The binder covers a mostly helical surface of DNA polymerase III subunit theta, from Enterobacterales, along with a loop near the target's N-terminus. Leucines and aromatic rings share this surface with charged side chains.

Target sequence: MSYNLAELTKEEREKLNLDLAAASVAFKERYNMPVIADKIEAEQAPHLREHFRKRLTLFRKISHTLDQLPYIPRKG

The binder is a nanobody, and its starting sequence is: QVQLVESGGGVVQPGRSLRLSCAASGFTIFDYYEGWYRQAPGKQRELVASIWLLEDSINYADSVKGRFTISRDNSKNTMYLQMNSLKPEDTAVYYCAKLAIFPNGYEDYWGQGTQVTVSS

Predicted complex (target, then binder):
């Protein structure tokens, strides 16, 4: 049983993975969750790091518009 | 819990139109991607139309380009697929999907599907 994201193109998956990494940093910062932005940047492939920094800046700006409702992790 | 509910499917003659709706309920932090998919009997599910919400970028499968239009009503948290000039090969169960980003990852959500049948 496959879910929709298995049908993304290679380029779309790369975009999603990079944006997910950047958004995760920004949103963790917004909600005071542990994260080290430089570490996540260093985990990106060298040729993607400049783009990652640009997306991180974008998501940091976006994160200030998020509602302050509590985030509650799902239970297994 | 986030739920997606499709509606608007049915049986129509070739050349006619249908409009599918996907109503979302529940709570998300940041909506990133929304899309329509379809699965005909014996075939793999395929992308029909998608919106990448950050760039407001819309994509269509070649087989529906020019006939189908994806849209959203932000005030109703509802996505639509306008399907014009329907053909028998459009017969499928249509699903809506959403991807939302959370601090610790992402979640994808799927509706239960709505049947569209174009009878020749």
């Amino acid at each position: 049983m496959s879910y929709n994201l298995a049908e993304l193109t290679k380029e779309e998956r790369e975009k999603l993975n990079l944006d997910l990494a950047a958004a995760s940093v920004a949103f963790k910062e917004r909600y005071n969750m542990p994260v080290i932005a430089d570490k996540i940047e260093a985990e990106q492939a060298p040729h993607l790091r400049e783009h990652f920094r640009k997306r991180l800046t974008l998501f940091r700006k976006i994160s200030h518009t998020l509602d302050q409702l509590p985030y509650i992790p799902r239970k297994g | 819990q986030v739920q997606l509910v499709e509606s608007g499917g049915g049986v129509v003659q070739p050349g006619r139109s249908l409009r599918l709706s996907c109503a979302a309920s529940g709570f998300t932090i940041f909506d990133y991607y929304e899309g329509w998919y379809r699965q005909a009997p014996g075939k793999q599910r395929e992308l029909v139309a998608s919106i990448w919400l950050l760039e407001d970028s819309i994509n269509y499968a070649d087989s529906v380009k020019g006939r189908f239009t994806i849209s959203r009503d932000n005030s109703k948290n509802t996505m639509y697929l306008q399907m014009n000039s329907l053909k028998p090969e459009d017969t499928a169960v249509y699903y809506c999907a959403k991807l939302a980003i959370f601090p610790n990852g992402y979640e994808d959500y799927w509706g239960q599907g709505t049947q569209v049948t174009v009878s020749s």

All structures and binding outcomes here come from computation, not measurement. Numbering runs sequentially along each chain and follows no antibody scheme. Each mutant is made from the incumbent, the best design so far, and compared with it.

## Mutant 1: F30S

What happens when F30S puts a small polar side chain in CDR1?

The mutant ranks lower. The binder's Phe30 rests against the target's Phe27, Phe59 and Ile62, and with serine the complex cannot be modelled reliably. Serine is probably too small to cover this hydrophobic cluster.

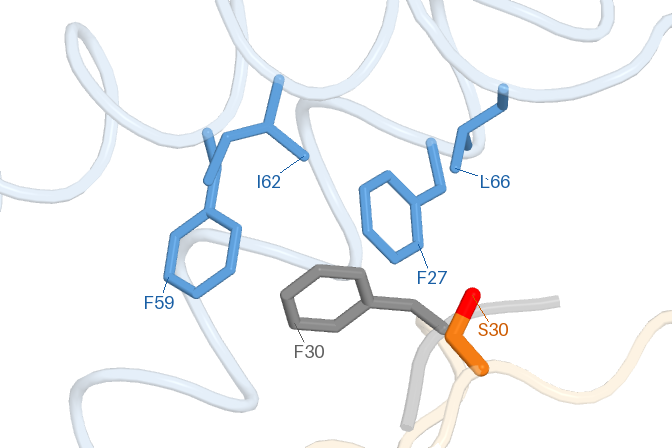
F30S, overlaid on the earlier pose, with the old side chain gray, the new one orange and target Phe27, Phe59 and Ile62 blue. Throughout, dashed lines are the polar contacts of just the one model drawn; the discussion ignores those that don't recur across predictions.

## Mutant 2: Y106V

How does the design fare with Y106V in CDR3?

Predicted affinity is far lower. The binder's Tyr106 lies against the target's Leu5 and Leu20, while the valine mutant has no dependable placement. Valine is hydrophobic too, but presumably lacks the ring's reach and breadth.

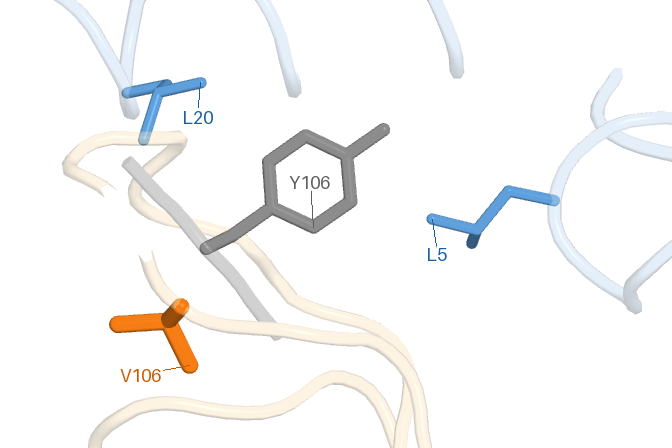
Y106V, overlaid on the earlier pose, beside target Leu5 and Leu20.

## Mutant 3: W52D

W52D exchanges a CDR2 tryptophan for aspartate, with what result?

It is predicted to diminish binding greatly. The binder's Trp52 spreads over the target's Leu8, Glu12 and Lys15, and without it the binding geometry is uncertain. Even charged residues offer a ring nonpolar carbon to lie on, which aspartate probably cannot cover.

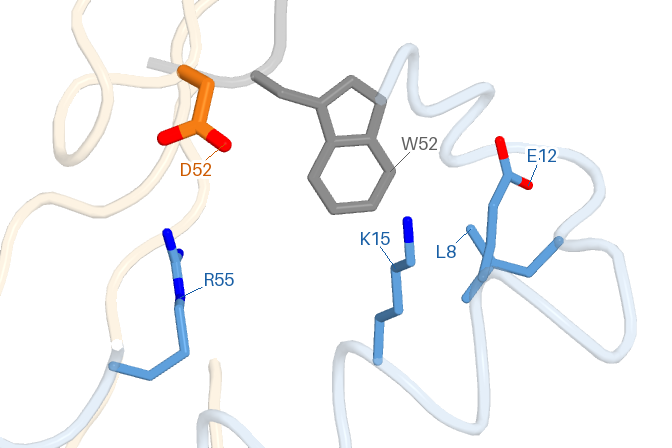
W52D with target Leu8, Glu12, Lys15 and Arg55.

## Mutant 4: N104V

Where does N104V, which makes CDR3 less polar, rank?

It ranks about level with the incumbent and is not kept. The binder's Asn104 only grazes the target's Lys28 and Met33. Valine settles against that methionine, but the contact seems too peripheral to matter.

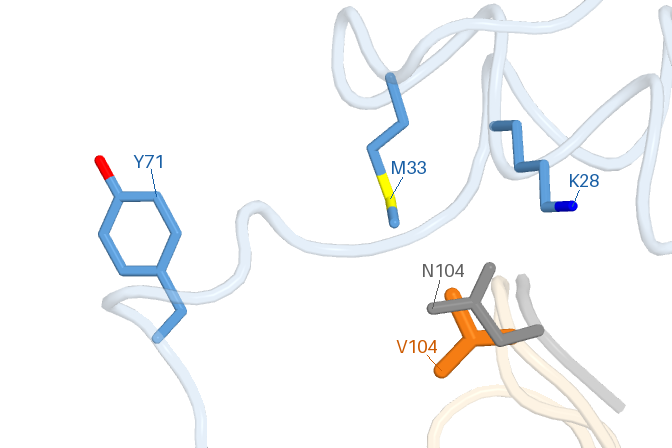
N104V near target Lys28, Met33 and Tyr71.

## Mutant 5: P103S

What does P103S, one position earlier in CDR3, do?

Predicted affinity is lower. The binder's Pro103 nestles among the target's Phe27, Lys28, Tyr31 and Met33, and its backbone hydrogen-bonds to target Ser24. The serine mutant cannot be placed with confidence. Proline may both supply nonpolar surface and hold the backbone in position.

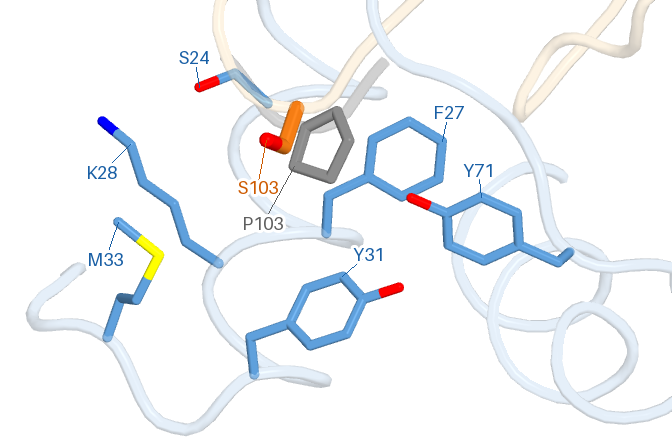
P103S among target Ser24, Phe27, Lys28, Tyr31 and Met33.

## Mutant 6: L54Q

How does L54Q, which brings an amide into CDR2, compare?

It ranks far lower. The binder's Leu54 meets the target's Leu58 and Phe59, and glutamine yields no trustworthy model of the complex. The side chains are similar in size, so polarity against a greasy patch is the likely problem.

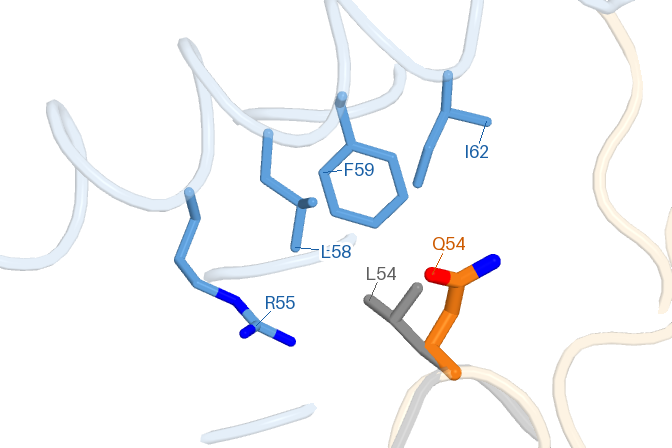
L54Q, overlaid on the earlier pose, with target Arg55, Leu58, Phe59 and Ile62.

## Mutant 7: Y109L

What is the effect of Y109L, at the end of CDR3?

The change is predicted to diminish binding sharply. The binder's Tyr109 has no consistent contact with the target, yet leucine leaves the whole pose in doubt. The contacts do not explain this, though the tyrosine may support the loop's shape.

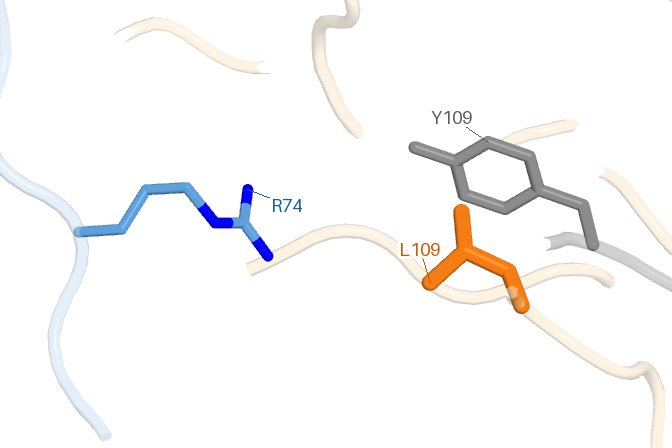
Y109L with target Arg74.

## Mutant 8: A97S

What follows when A97S adds a hydroxyl at the base of CDR3?

The mutant ranks higher and becomes the incumbent. The binder's Ala97 makes no lasting target contact, and serine merely brushes the target's Leu5. So light a touch hardly explains the gain, which may be indirect.

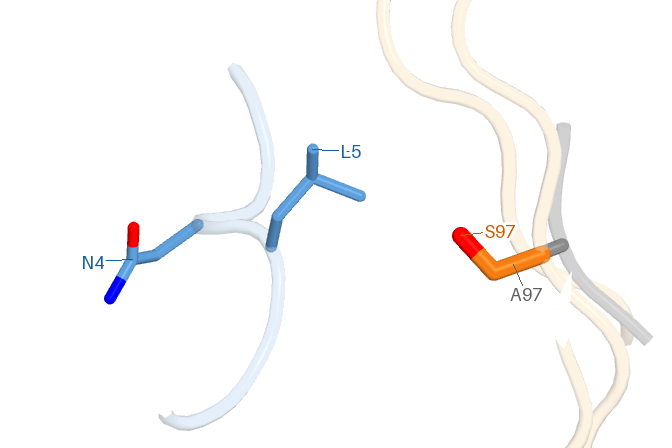
A97S near target Asn4 and Leu5.

## Mutant 9: Y106D

With Ser97 in the binder, how does Y106D fare?

Predicted affinity is much lower. In the incumbent, Tyr106 leans on the target's Leu20. Aspartate finds no stable partner, and the binder adopts a different pose. Taken with the valine result, this suggests that the position needs a large ring.

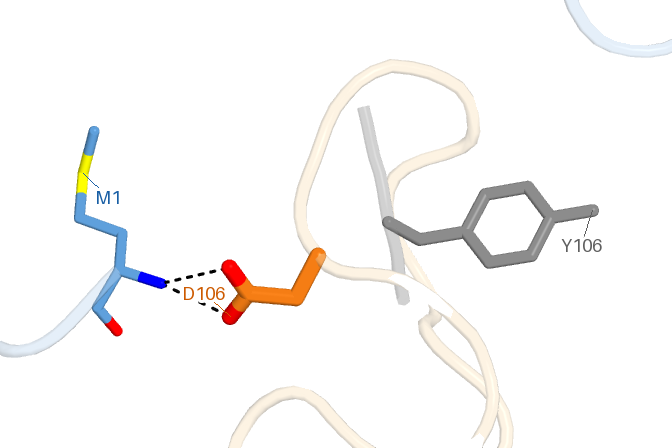
Y106D, with the old binder overlaid on the new pose, near target Met1.

## Mutant 10: D108W

What comes of D108W, which puts a bulky ring in CDR3?

It is predicted to boost binding, and joins A97S in the incumbent. The binder's Asp108 sits against the target's Tyr3, whereas tryptophan lies on the target's Asn4 and Leu8. The ring probably buries more of the target's N-terminal loop, including the nonpolar leucine.

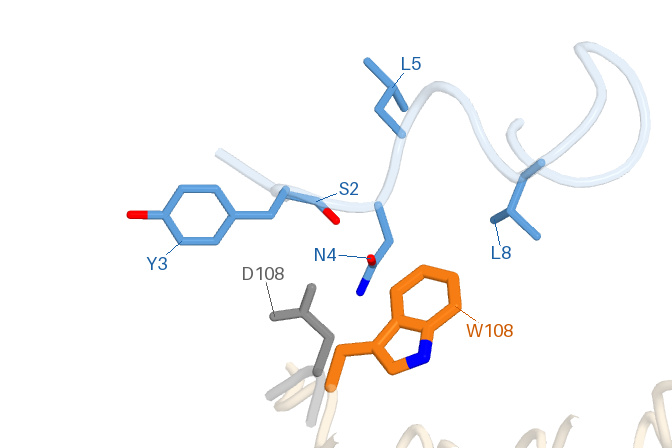
D108W beside target Tyr3, Asn4, Leu5 and Leu8.

## Mutant 11: W52H

How does a different ring in CDR2, from W52H, rank?

It ranks lower. Histidine keeps none of tryptophan's steady contacts with the target's Leu8, Glu12 and Lys15, probably because it is too small to span them. Elsewhere the binder's Trp108 picks up the target's Tyr3, which does not make up the loss.

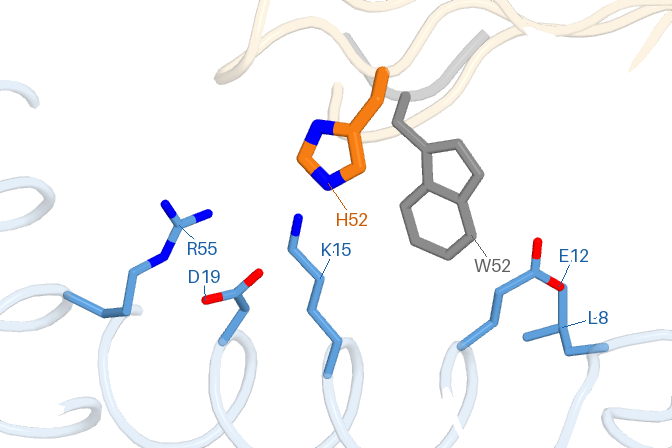
W52H with target Leu8, Glu12, Lys15, Asp19 and Arg55.

## Mutant 12: L54K

What happens when L54K introduces a positive charge into CDR2?

Predicted affinity is far lower. Leucine lies against the target's Leu58 and Phe59, while the lysine mutant has no well-defined placement. As with glutamine, a polar tip seems ill suited to this patch, and the target's nearby Arg55 may add repulsion.

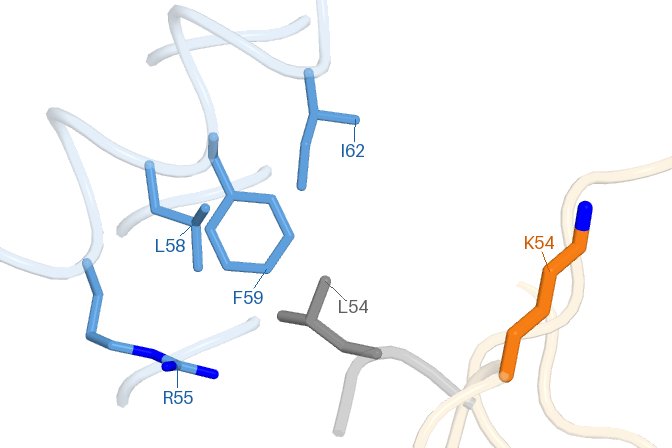
L54K, overlaid on the earlier pose, with target Arg55, Leu58, Phe59 and Ile62.

## Mutant 13: F30A

Where does F30A, with a methyl group in place of the CDR1 phenylalanine side chain, rank?

This mutant ranks far lower. Phenylalanine engages the target's Phe27, Phe59 and Ile62, but alanine only just reaches Phe59. The binder's Trp52 also loses target Lys15, and its Pro103 loses target Tyr31. Since serine and alanine both fall short, size appears to matter here.

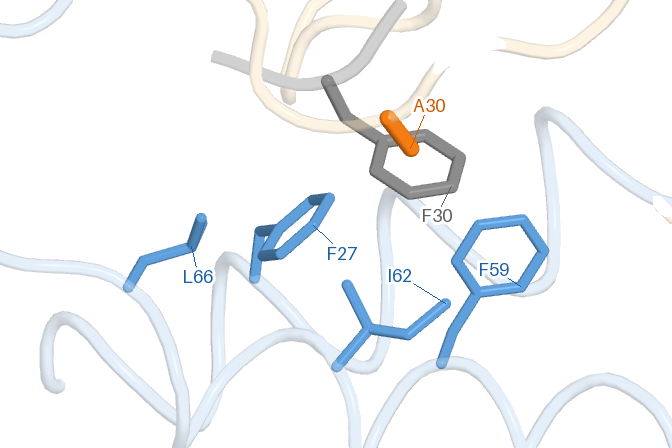
F30A facing target Phe27, Phe59, Ile62 and Leu66.

## Mutant 14: I101L

What does I101L, a swap between isomers in CDR3, do?

Predicted affinity is higher, and the change is carried forward with A97S and D108W. The binder's Ile101 touches the target's Leu20, Ala23 and Phe27, whereas leucine contacts the target's Phe59. Leucine branches farther from the backbone, which may fit this hollow better even though it touches fewer residues.

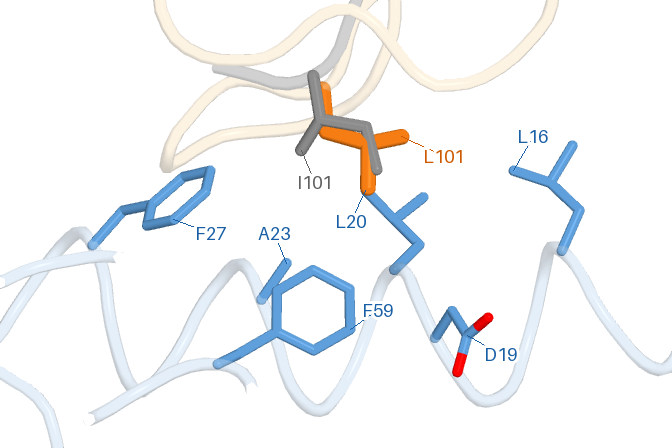
I101L among target Leu20, Ala23, Phe27 and Phe59.

## Mutant 15: D56G

How does the design respond when D56G removes a CDR2 side chain?

Predicted affinity is essentially unchanged, so the incumbent stays. Neither aspartate nor glycine is in regular contact with the target, and the loop appears to tolerate the lost charge.

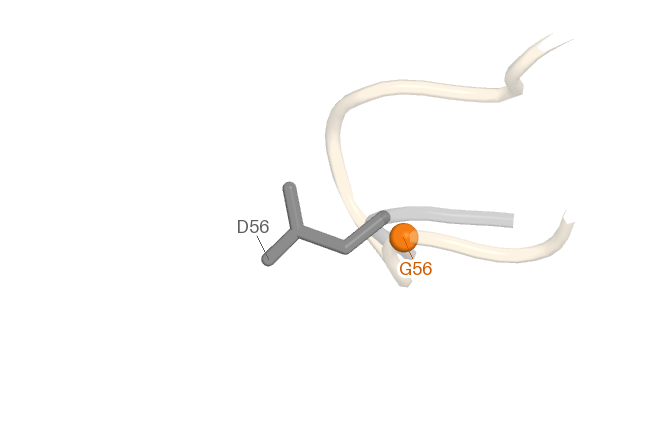
D56G, with no target residue close enough to draw.

## Mutant 16: Y32L

What results from Y32L, an aromatic-to-aliphatic change in CDR1?

It is predicted to diminish binding severely. The binder's Tyr32 presses against the target's Leu16 and Asp19 and hydrogen-bonds to that aspartate. Leucine retains only the packing against Asp19, probably covering a charged group without offering it a polar partner.

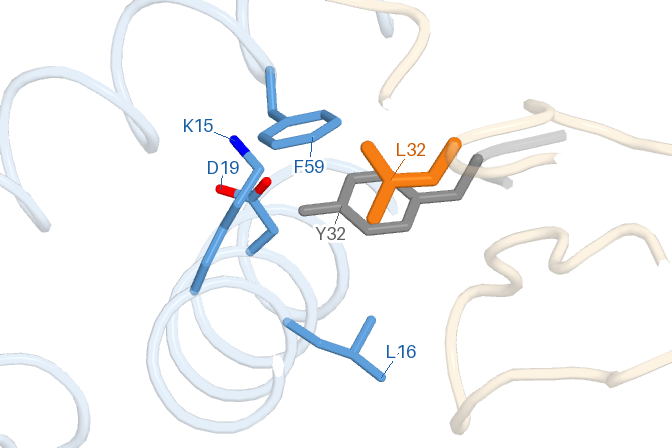
Y32L with target Lys15, Leu16, Asp19 and Phe59.

## Mutant 17: S57T

How does S57T, which adds a methyl group to CDR2, compare?

It ranks about the same and is not adopted. Neither serine nor threonine holds a contact with the target, so the extra methyl seems to have nothing to act on.

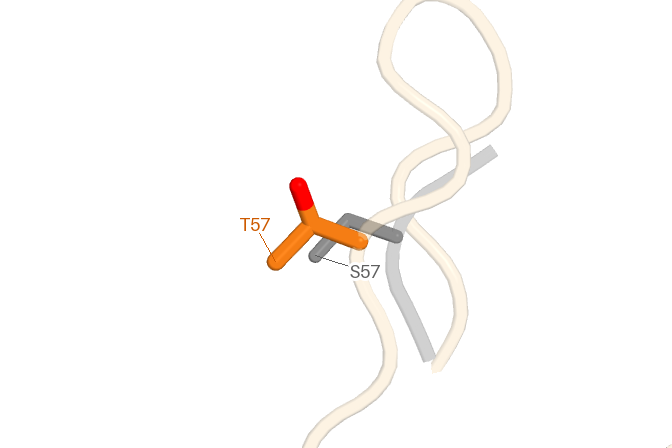
S57T, with no target residue near enough to show.

## Mutant 18: W52D

What does W52D do in a binder that now carries Ser97, Leu101 and Trp108?

The mutant ranks lower, though the drop is smaller than in the starting design. Aspartate trades the ring's packing on the target's Leu8, Glu12 and Lys15 for a salt bridge to Lys15. Meanwhile the binder's Glu55 gives up its own bridge to that lysine and simply rests against it, no longer close to the like charge of target Asp19. The binder's Tyr33 also loses target Leu8. One salt bridge thus replaces another, apparently leaving the lost packing uncompensated.

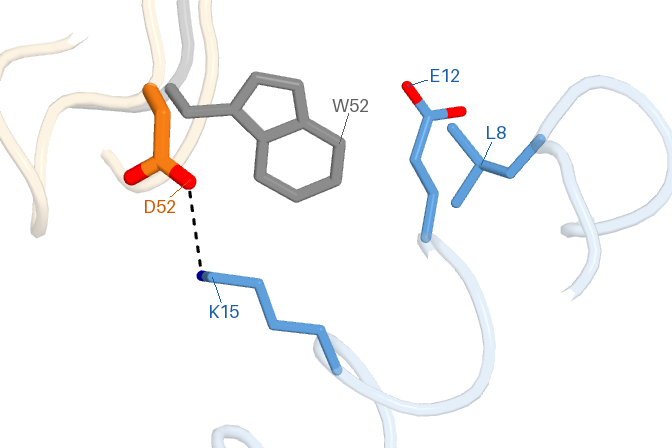
W52D beside target Leu8, Glu12 and Lys15.

## Mutant 19: L101V

What is the effect of shortening a CDR3 side chain with L101V?

Predicted affinity is much lower, and the incumbent stands. Valine touches the target's Leu20 and Phe27 in place of Phe59, and the binder's Ile29 loses its contact with target Phe27. Valine's contacts resemble isoleucine's, which supports the idea that leucine's advantage is its reach to Phe59.

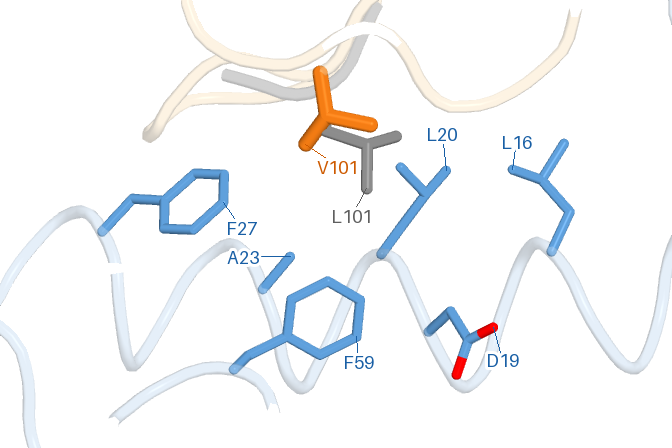
L101V among target Leu20, Ala23, Phe27 and Phe59.

## What this target wants

The best design overall carries A97S, I101L and D108W. It ranks far higher than the start, and its interface is modelled with confidence.

Final sequence: QVQLVESGGGVVQPGRSLRLSCAASGFTIFDYYEGWYRQAPGKQRELVASIWLLEDSINYADSVKGRFTISRDNSKNTMYLQMNSLKPEDTAVYYCSKLALFPNGYEWYWGQGTQVTVSS

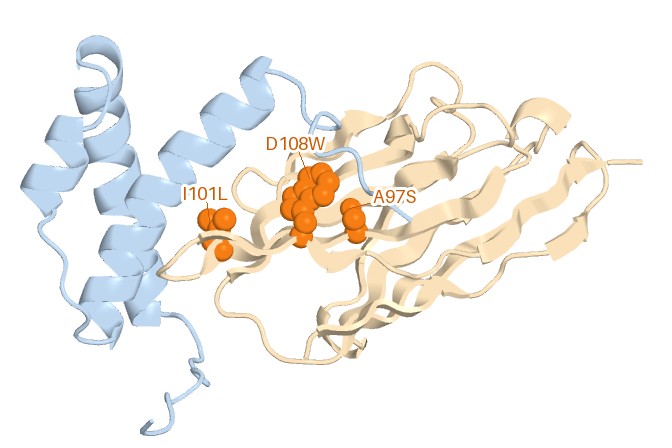
The final complex, with the target pale blue, the binder pale orange and side chains that differ from the start as orange spheres.

The predictions favor well-fitted nonpolar side chains over the target's Phe27, Leu58, Phe59 and Ile62. In the binder, that means phenylalanine at 30 and leucine at 54 and 101, with proline at 103 extending the cover to target Tyr31 and Met33.

Elsewhere they favor large rings. The binder's Trp52 spans target Leu8, Glu12 and Lys15, its Tyr106 covers target Leu20, and its Trp108 lies on target Leu5, Glu7 and Leu8 in the final model. The binder's Tyr32 combines packing with a hydrogen bond to target Asp19. Serine at binder position 97 and tyrosine at 109 are also preferred, for reasons the contacts leave unclear, while the changes tried at 56, 57 and 104 make little difference.

The predictions argue against shrinking the binder's contacting rings, placing polar or charged groups at 54, using a β-branched side chain at 101, or giving up broad packing at 52 for a salt bridge.